# Shaping a nanobody against the acetolactate synthase small subunit

An arginine sits on a loop beside a patch of helical surface, with a phenylalanine, a threonine and leucines nearby. This site belongs to our target, the small subunit of acetolactate synthase from Paenibacillus whitsoniae (the sequence may cover only one domain). The binder is a 120-residue nanobody.

Target sequence: MKYEPESAITQLILDKALLIKIRLESAKRAEIQSLIDTFRCSVIDVGPSSIIVQIVGNSEKNDAFLQLIRSYGILEVTRTGETAMNRG

Starting nanobody: QVQLQESGGGSVQAGGSLRLSCVASGSVSSIHKMDWYRQAPGKQRELVAGISSGGTTNYGDFVKGRFTISRDNAKNTVYLQMDSLKPEDTAVYYCAAIEASRDKPPKLYWGHGTQVTVSS

Predicted structure:
């Protein structure tokens, strides 16, 4: 049974996991890697001309990352689902 | 909240130099990285240079040693020294800050931009 907590200050963590395939030109490799590191993405696959990363975060984080990588070429985006948990 | 203010833009002849400044204010203690981006008419915004709180720098591939990013932590200011300017460098230059900490996911802030115009 779920209760609405009358006195709790509930902070909801709502994250999306995205898989993003990014075009990877050799000249742009360092720029893209810097963004991957800054946004704490997981590298899933490195191909000869693309890189697949997973980013997990709220809409603000994920949209900021997408905004910054757009000029390199976004080849595919797949959402793996939303997760939510109260802060505790 | 972080506020960013650019300055130092203007008009210059090809081959000339400009120095851009970006001052960060507000909640500056958790800024992880400060970057310069630029956007020319009809083009997408692109990375020019970035510097992390630890001092690590990175540059867009077109820079080819012509620009140097640096920072003054006491003033919460980053600088972009732009030398050997070309007409292709004409754009609005934007300061960006990425706030991140152990307890905060990355958050991106933009300045209002400063115009750089390079005449042939």

All structures and binding effects here come from computation, not from experiment. Numbering runs sequentially along each chain instead of following an antibody scheme. Every mutation is made in the binder, on the running best.

## 1. P106G

P106, in the binder's CDR3 loop, rests against target F39 and K61. When introduced into this binder, P106G has essentially no effect on predicted binding. Glycine only grazes target E60, K61 and A64, while binder K33 gains contact with target T38 and contacts with target A27 and Q67 are lost. The proline ring seems dispensable, but the starting design remains the running best.

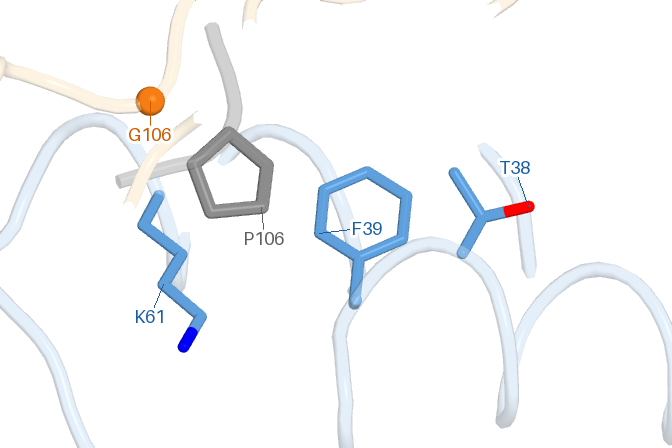
P106G near target T38, F39 and K61, with the old side chain in gray, the new residue in orange and the target's residues in blue. Here and below, any dashes link polar atoms that lie close in one sampled model; the text follows the consensus of the predictions, so the two can differ.

## 2. P106E

The same proline, lying against target F39 and K61, now becomes glutamate. Predicted affinity after P106E is greatly improved. Glutamate keeps both contacts and adds salt bridges to target R40 and K61. Elsewhere, binder K104 gains a backbone hydrogen bond to R40, and binder K33 meets target T38. The likely advantage is a negative charge between basic neighbours, on a stem that can still touch the phenylalanine. P106E is carried forward.

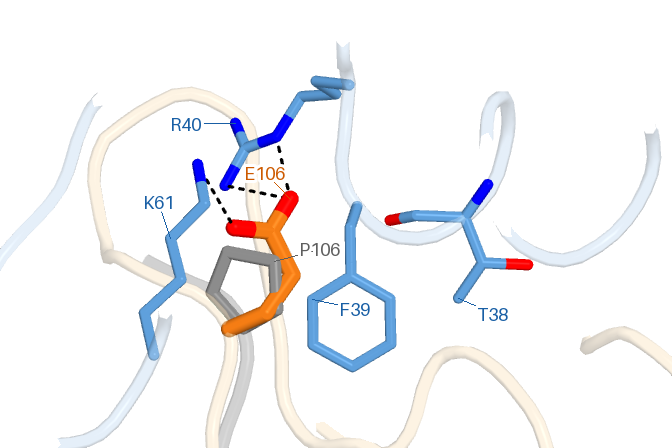
P106E with target T38, F39, R40 and K61.

## 3. K33Y

K33, in CDR1, leans on target T38. Against the running best, K33Y is predicted to bind far more weakly. The mutant has no reliable placement on the target, so its contacts cannot be read. A rigid ring may be a poor substitute for a long, flexible, positively charged side chain.

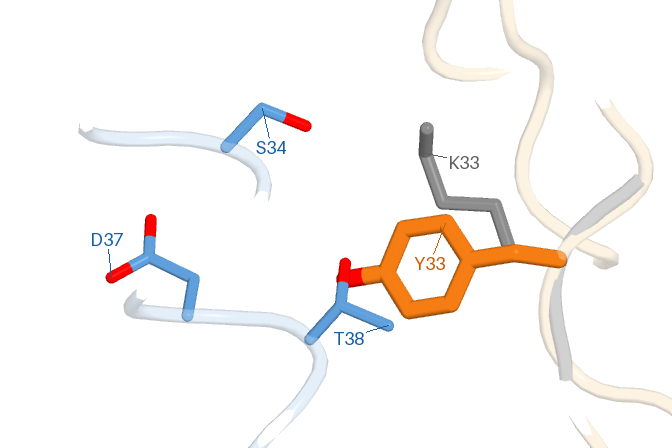
K33Y laid onto the earlier pose, with target S34, D37 and T38.

## 4. N58H

Binder N58, in CDR2, forms a hydrogen bond with target S34. N58H, compared with the running best, is predicted to reduce affinity. Histidine touches S34 without that bond, and binder D61 loses contact with target A27. The ring probably suits this small polar neighbour less well than the amide does.

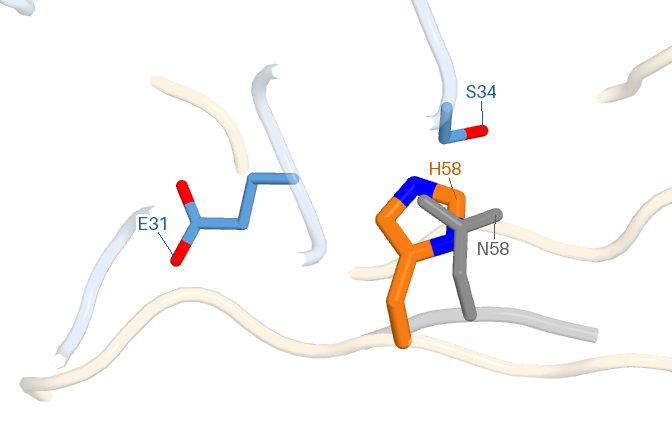
N58H with target E31 and S34.

## 5. A100S

A100, in CDR3, only brushes target R40. Introducing A100S improves predicted binding. Serine touches R40 just as lightly, and binder K33 no longer rests on target T38, so the contacts do not explain the gain. A small polar group may simply suit the surroundings. A100S joins P106E in the running best.

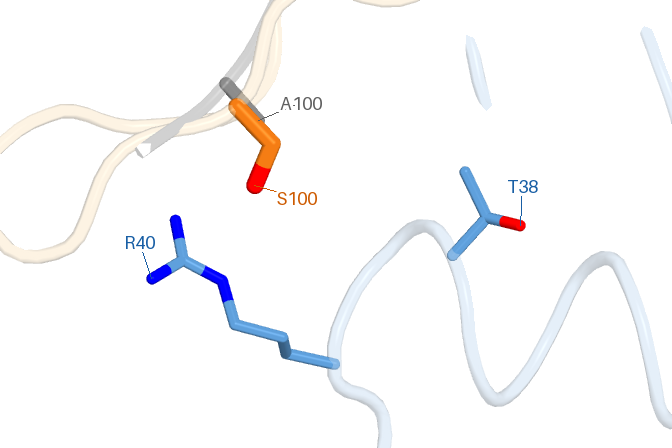
A100S with target T38 and R40.

## 6. L108F

L108, in CDR3, sits against A64 and L68 on a target helix. Expected affinity after L108F is sharply reduced. No dependable bound arrangement emerges. Phenylalanine is also hydrophobic, which suggests that the difficulty lies in its larger size or flat shape.

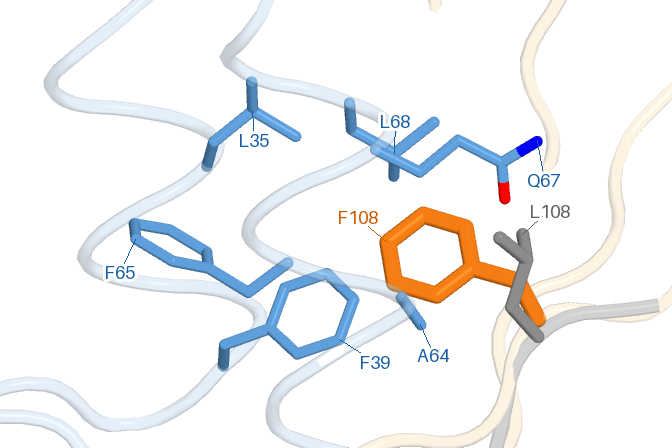
L108F laid onto the earlier pose, with target L35, F39, A64, F65, Q67 and L68.

## 7. S100E

Binder S100 lies at the fringe of target R40. Relative to the running best, S100E gives much weaker modelled binding. The mutant cannot be placed with confidence, so there is no evidence of a salt bridge to the arginine. Glutamate may be too long for this position, whatever its charge could offer.

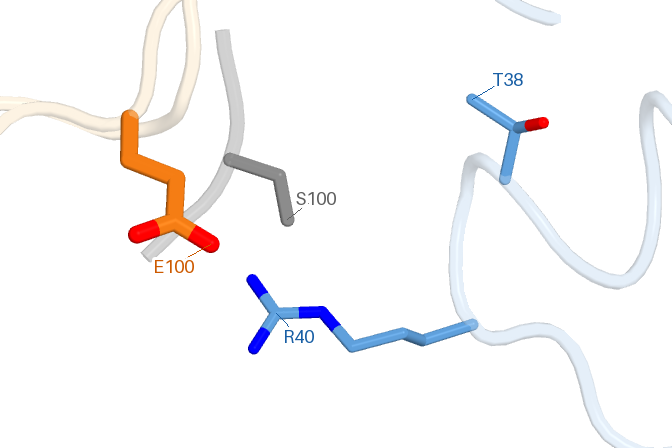
S100E laid onto the earlier pose, with target T38 and R40.

## 8. L108Y

Tyrosine now replaces the binder leucine that contacts target A64 and L68. L108Y is predicted to lower affinity far below that of the running best. The geometry of the complex is again uncertain. Adding a hydroxyl does not rescue the aromatic ring, consistent with a problem of bulk or shape.

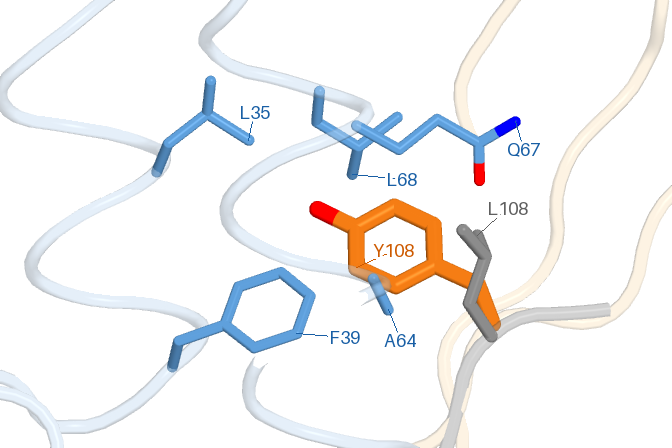
L108Y laid onto the earlier pose, with target L35, F39, A64, Q67 and L68.

## 9. S100L

Binder S100, with its glancing contact to target R40, becomes leucine. In this binder, S100L severely impairs predicted binding. No trustworthy pose is found. Since an acidic and a hydrophobic replacement fare alike, their shared increase in size is the simplest explanation.

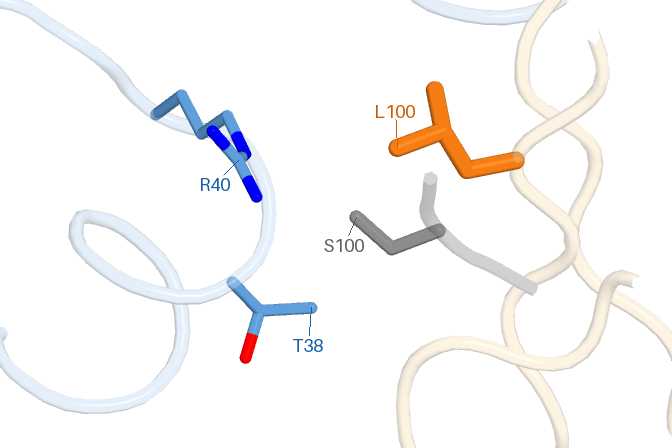
S100L with target T38 and R40.

## 10. L108W

Binder L108, against target A64 and L68, is exchanged for tryptophan. Computed affinity after L108W is greatly reduced. The nanobody adopts a different pose, in which tryptophan contacts target L35, T38, F39 and L68. The large ring probably cannot fit the original arrangement, and its new hydrophobic partners do not appear to compensate.

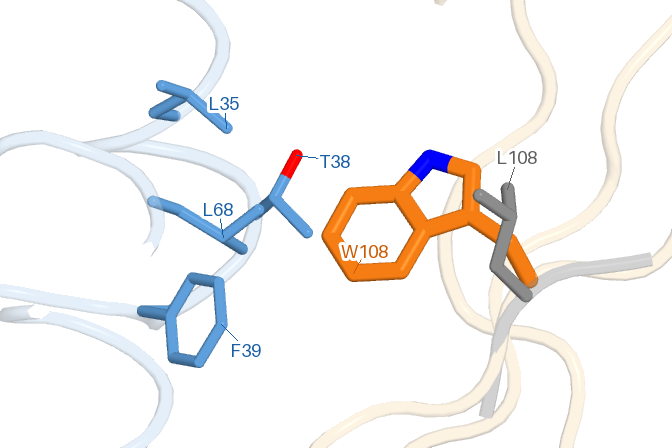
L108W with the old binder laid onto the new pose, showing target L35, T38, F39 and L68.

## 11. S101F

S101, in CDR3, is linked to target R40 by a backbone hydrogen bond. Set against the running best, S101F is much weaker in predicted binding. The mutant has no well-defined position on the target. A bulky side chain might disturb the loop's shape, although no contacts are available to confirm this.

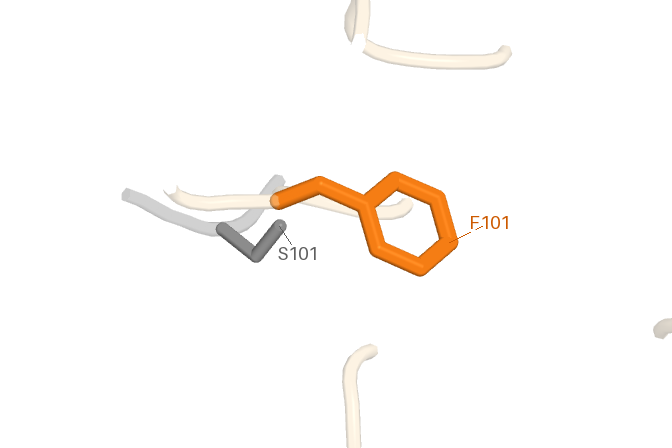
S101F laid onto the earlier pose.

## 12. S101D

Aspartate is next in place of binder S101, the backbone hydrogen-bond partner of target R40. S101D, compared with the running best, is predicted to reduce affinity greatly. Aspartate makes no consistent target contact. Binder D61 loses its salt bridge to target K28, while binder K33 regains contact with target T38. These distant changes suggest that altering the loop shifts how the nanobody sits.

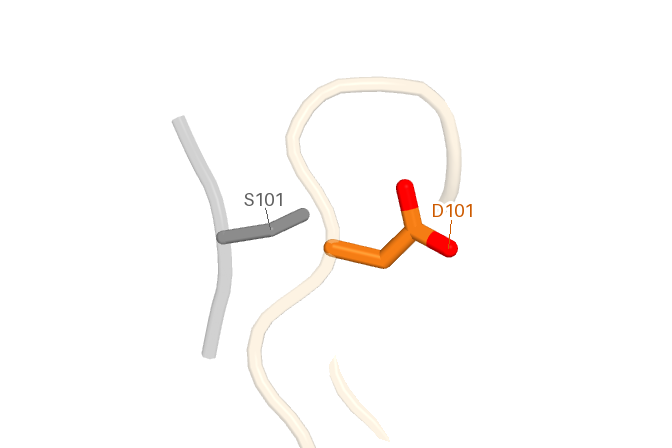
S101D with the old binder laid onto the new pose.

## 13. S101G

This mutant removes the side chain of binder S101, at the same backbone link to target R40. Introducing S101G leaves predicted binding about the same. Glycine only skims R40 and binder P105 loses contact with target N58 and K61, but binder S100 gains a hydrogen bond to R40, which may compensate. Position 101 seems to need a small, uncharged residue. The running best keeps its serine.

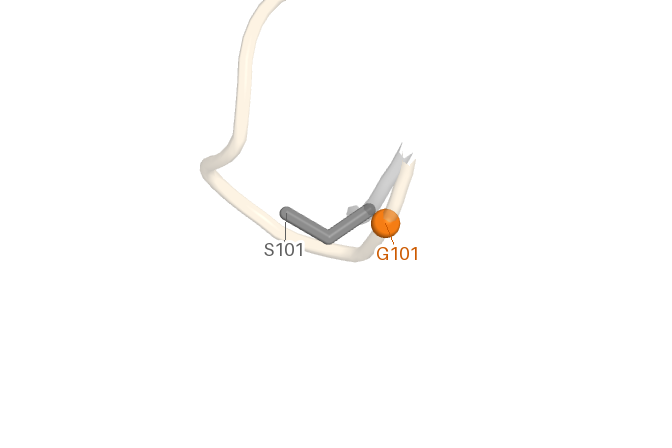
Close-up of S101G.

## 14. S100M

Binder S100, lightly touching target R40, becomes methionine. Modelled affinity after S100M is much reduced. Methionine does lie against R40, but that arginine loses its backbone hydrogen bond with binder S101 and its close packing with binder E106. A larger residue here apparently gains its own contact at the expense of its neighbours.

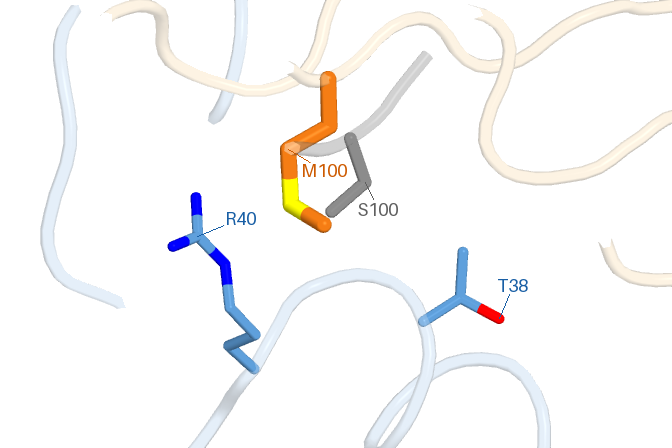
S100M with target T38 and R40.

## 15. N58S

In the current running best, binder N58 makes only marginal contact with target E31 and S34. Against that design, N58S is predicted to bind more weakly. Serine retains just a faint touch on S34, while binder K33 settles against target T38. The contacts explain little, but with histidine also disfavored, asparagine may offer a useful balance of reach and polarity.

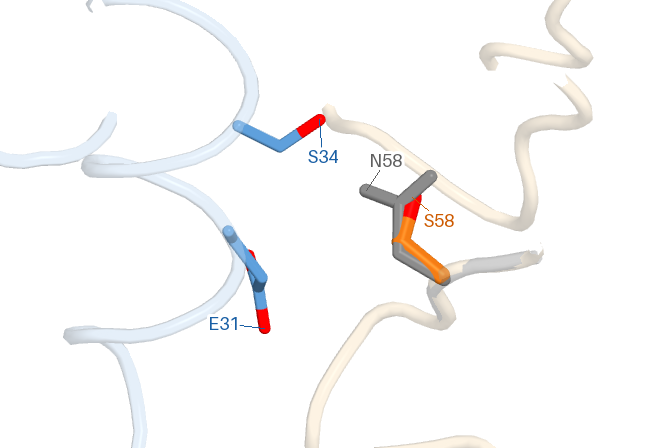
N58S with target E31 and S34.

## 16. K33H

Binder K33 now donates a hydrogen bond to target S34. K33H is expected to reduce affinity steeply relative to the running best. Histidine scarcely reaches target S34 and T38, and binder D61 loses contact with target A27. Shorter and mostly uncharged, histidine probably cannot stand in for lysine's extended amino group.

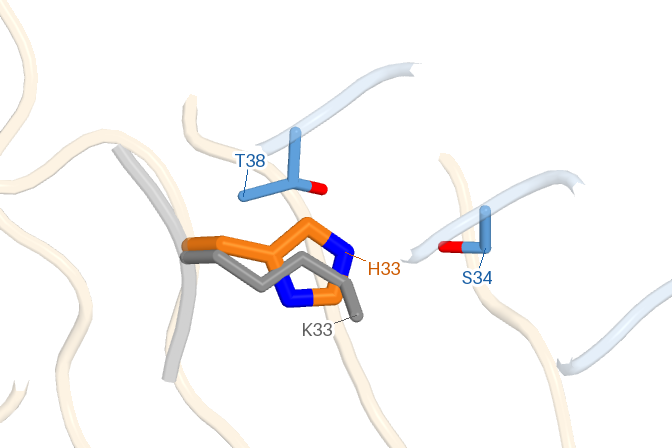
K33H with target S34 and T38.

## 17. K33R

Arginine replaces the binder lysine that bonds to target S34. When introduced into this binder, K33R improves predicted binding. Arginine forms hydrogen bonds to target S34, including its backbone, and to target T38, which it also lies against. Binder H32 gains contact with T38, while binder L47 loses target E31. The likely benefit is that arginine keeps lysine's reach and charge while offering more hydrogen-bond donors. K33R is carried forward with A100S/P106E.

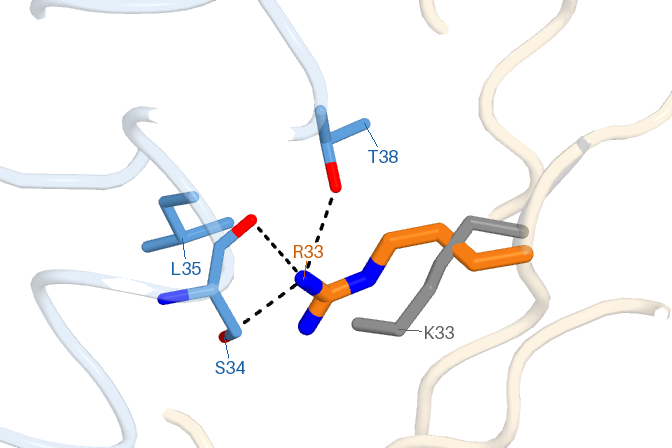
K33R with target S34, L35 and T38.

## 18. R33D

Binder R33, hydrogen-bonded to target S34 and T38, becomes aspartate. Predicted affinity after R33D is greatly reduced. No reliable complex emerges. Aspartate is short, negative and unable to donate hydrogen bonds from its charged side chain, so it presumably cannot do arginine's job.

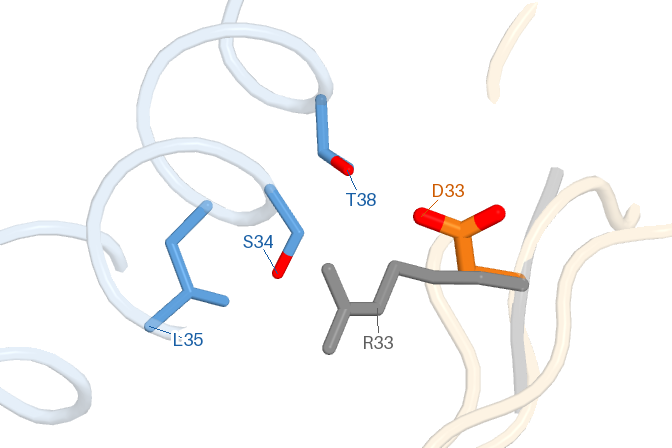
R33D laid onto the earlier pose, with target S34, L35 and T38.

## 19. I98L

I98, in CDR3, nestles against target T38 and F39. Versus the running best, I98L gives far weaker computed binding. Its placement is too uncertain to assign contacts. Leucine matches isoleucine in size but branches farther from the backbone, so exact shape probably matters, either for fitting the target or for supporting the loop.

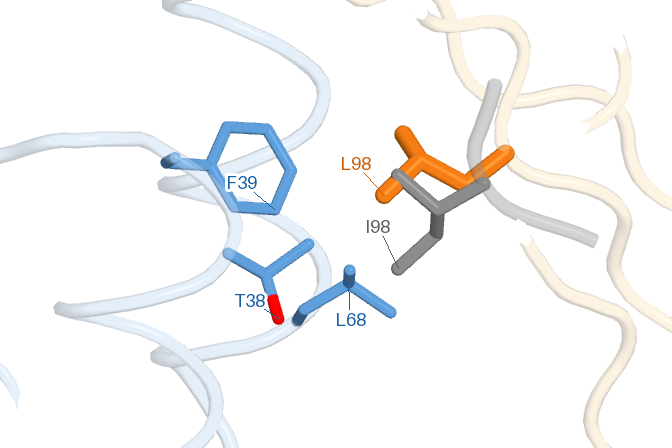
I98L with target T38, F39 and L68.

## What this target wants from a binder

The best design overall is K33R/A100S/P106E. It is predicted to bind far better than the starting nanobody, and its interface is modelled with confidence.

Final sequence: QVQLQESGGGSVQAGGSLRLSCVASGSVSSIHRMDWYRQAPGKQRELVAGISSGGTTNYGDFVKGRFTISRDNAKNTVYLQMDSLKPEDTAVYYCAAIESSRDKPEKLYWGHGTQVTVSS

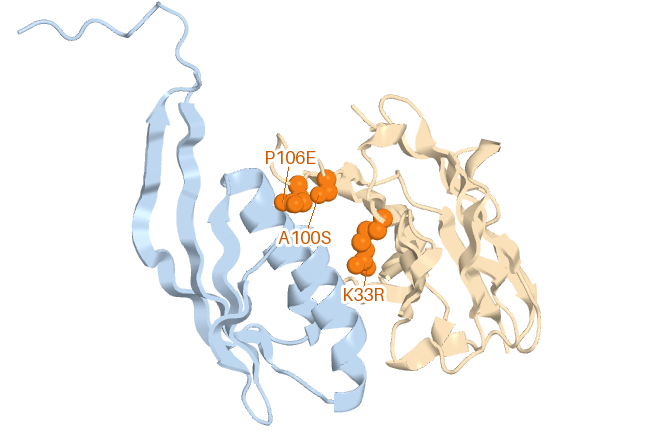
The final complex, with the target in pale blue, the binder in pale orange and the K33R/A100S/P106E side chains as orange spheres.

The predictions favor a closely fitted aliphatic centre: binder I98 against target T38 and F39, and binder L108 against target A64 and L68. Around it, they favor polar side chains that reach their partners. Binder E106, the source of the largest gain, pairs with target R40 and K61, and binder R33 bonds to target S34 and T38. Near target R40 they favor small, uncharged binder residues, serine at 100 and serine or glycine at 101. Asparagine is the best residue tried at binder position 58.

Other contacts complete the interface, though no mutant tests them. In CDR3, K104 has a backbone hydrogen bond to target R40, P105 meets target N58 and K61, and K107 pairs with target E60. In the framework, Y37 and W110 cover target L68, Q44 meets target R70 and S71, and D61 lies by target A27, K28 and E31.

The predictions argue against aromatic rings at binder position 108, leucine at 98, long side chains at 100, bulk or negative charge at 101, and rings or a short acid at 33.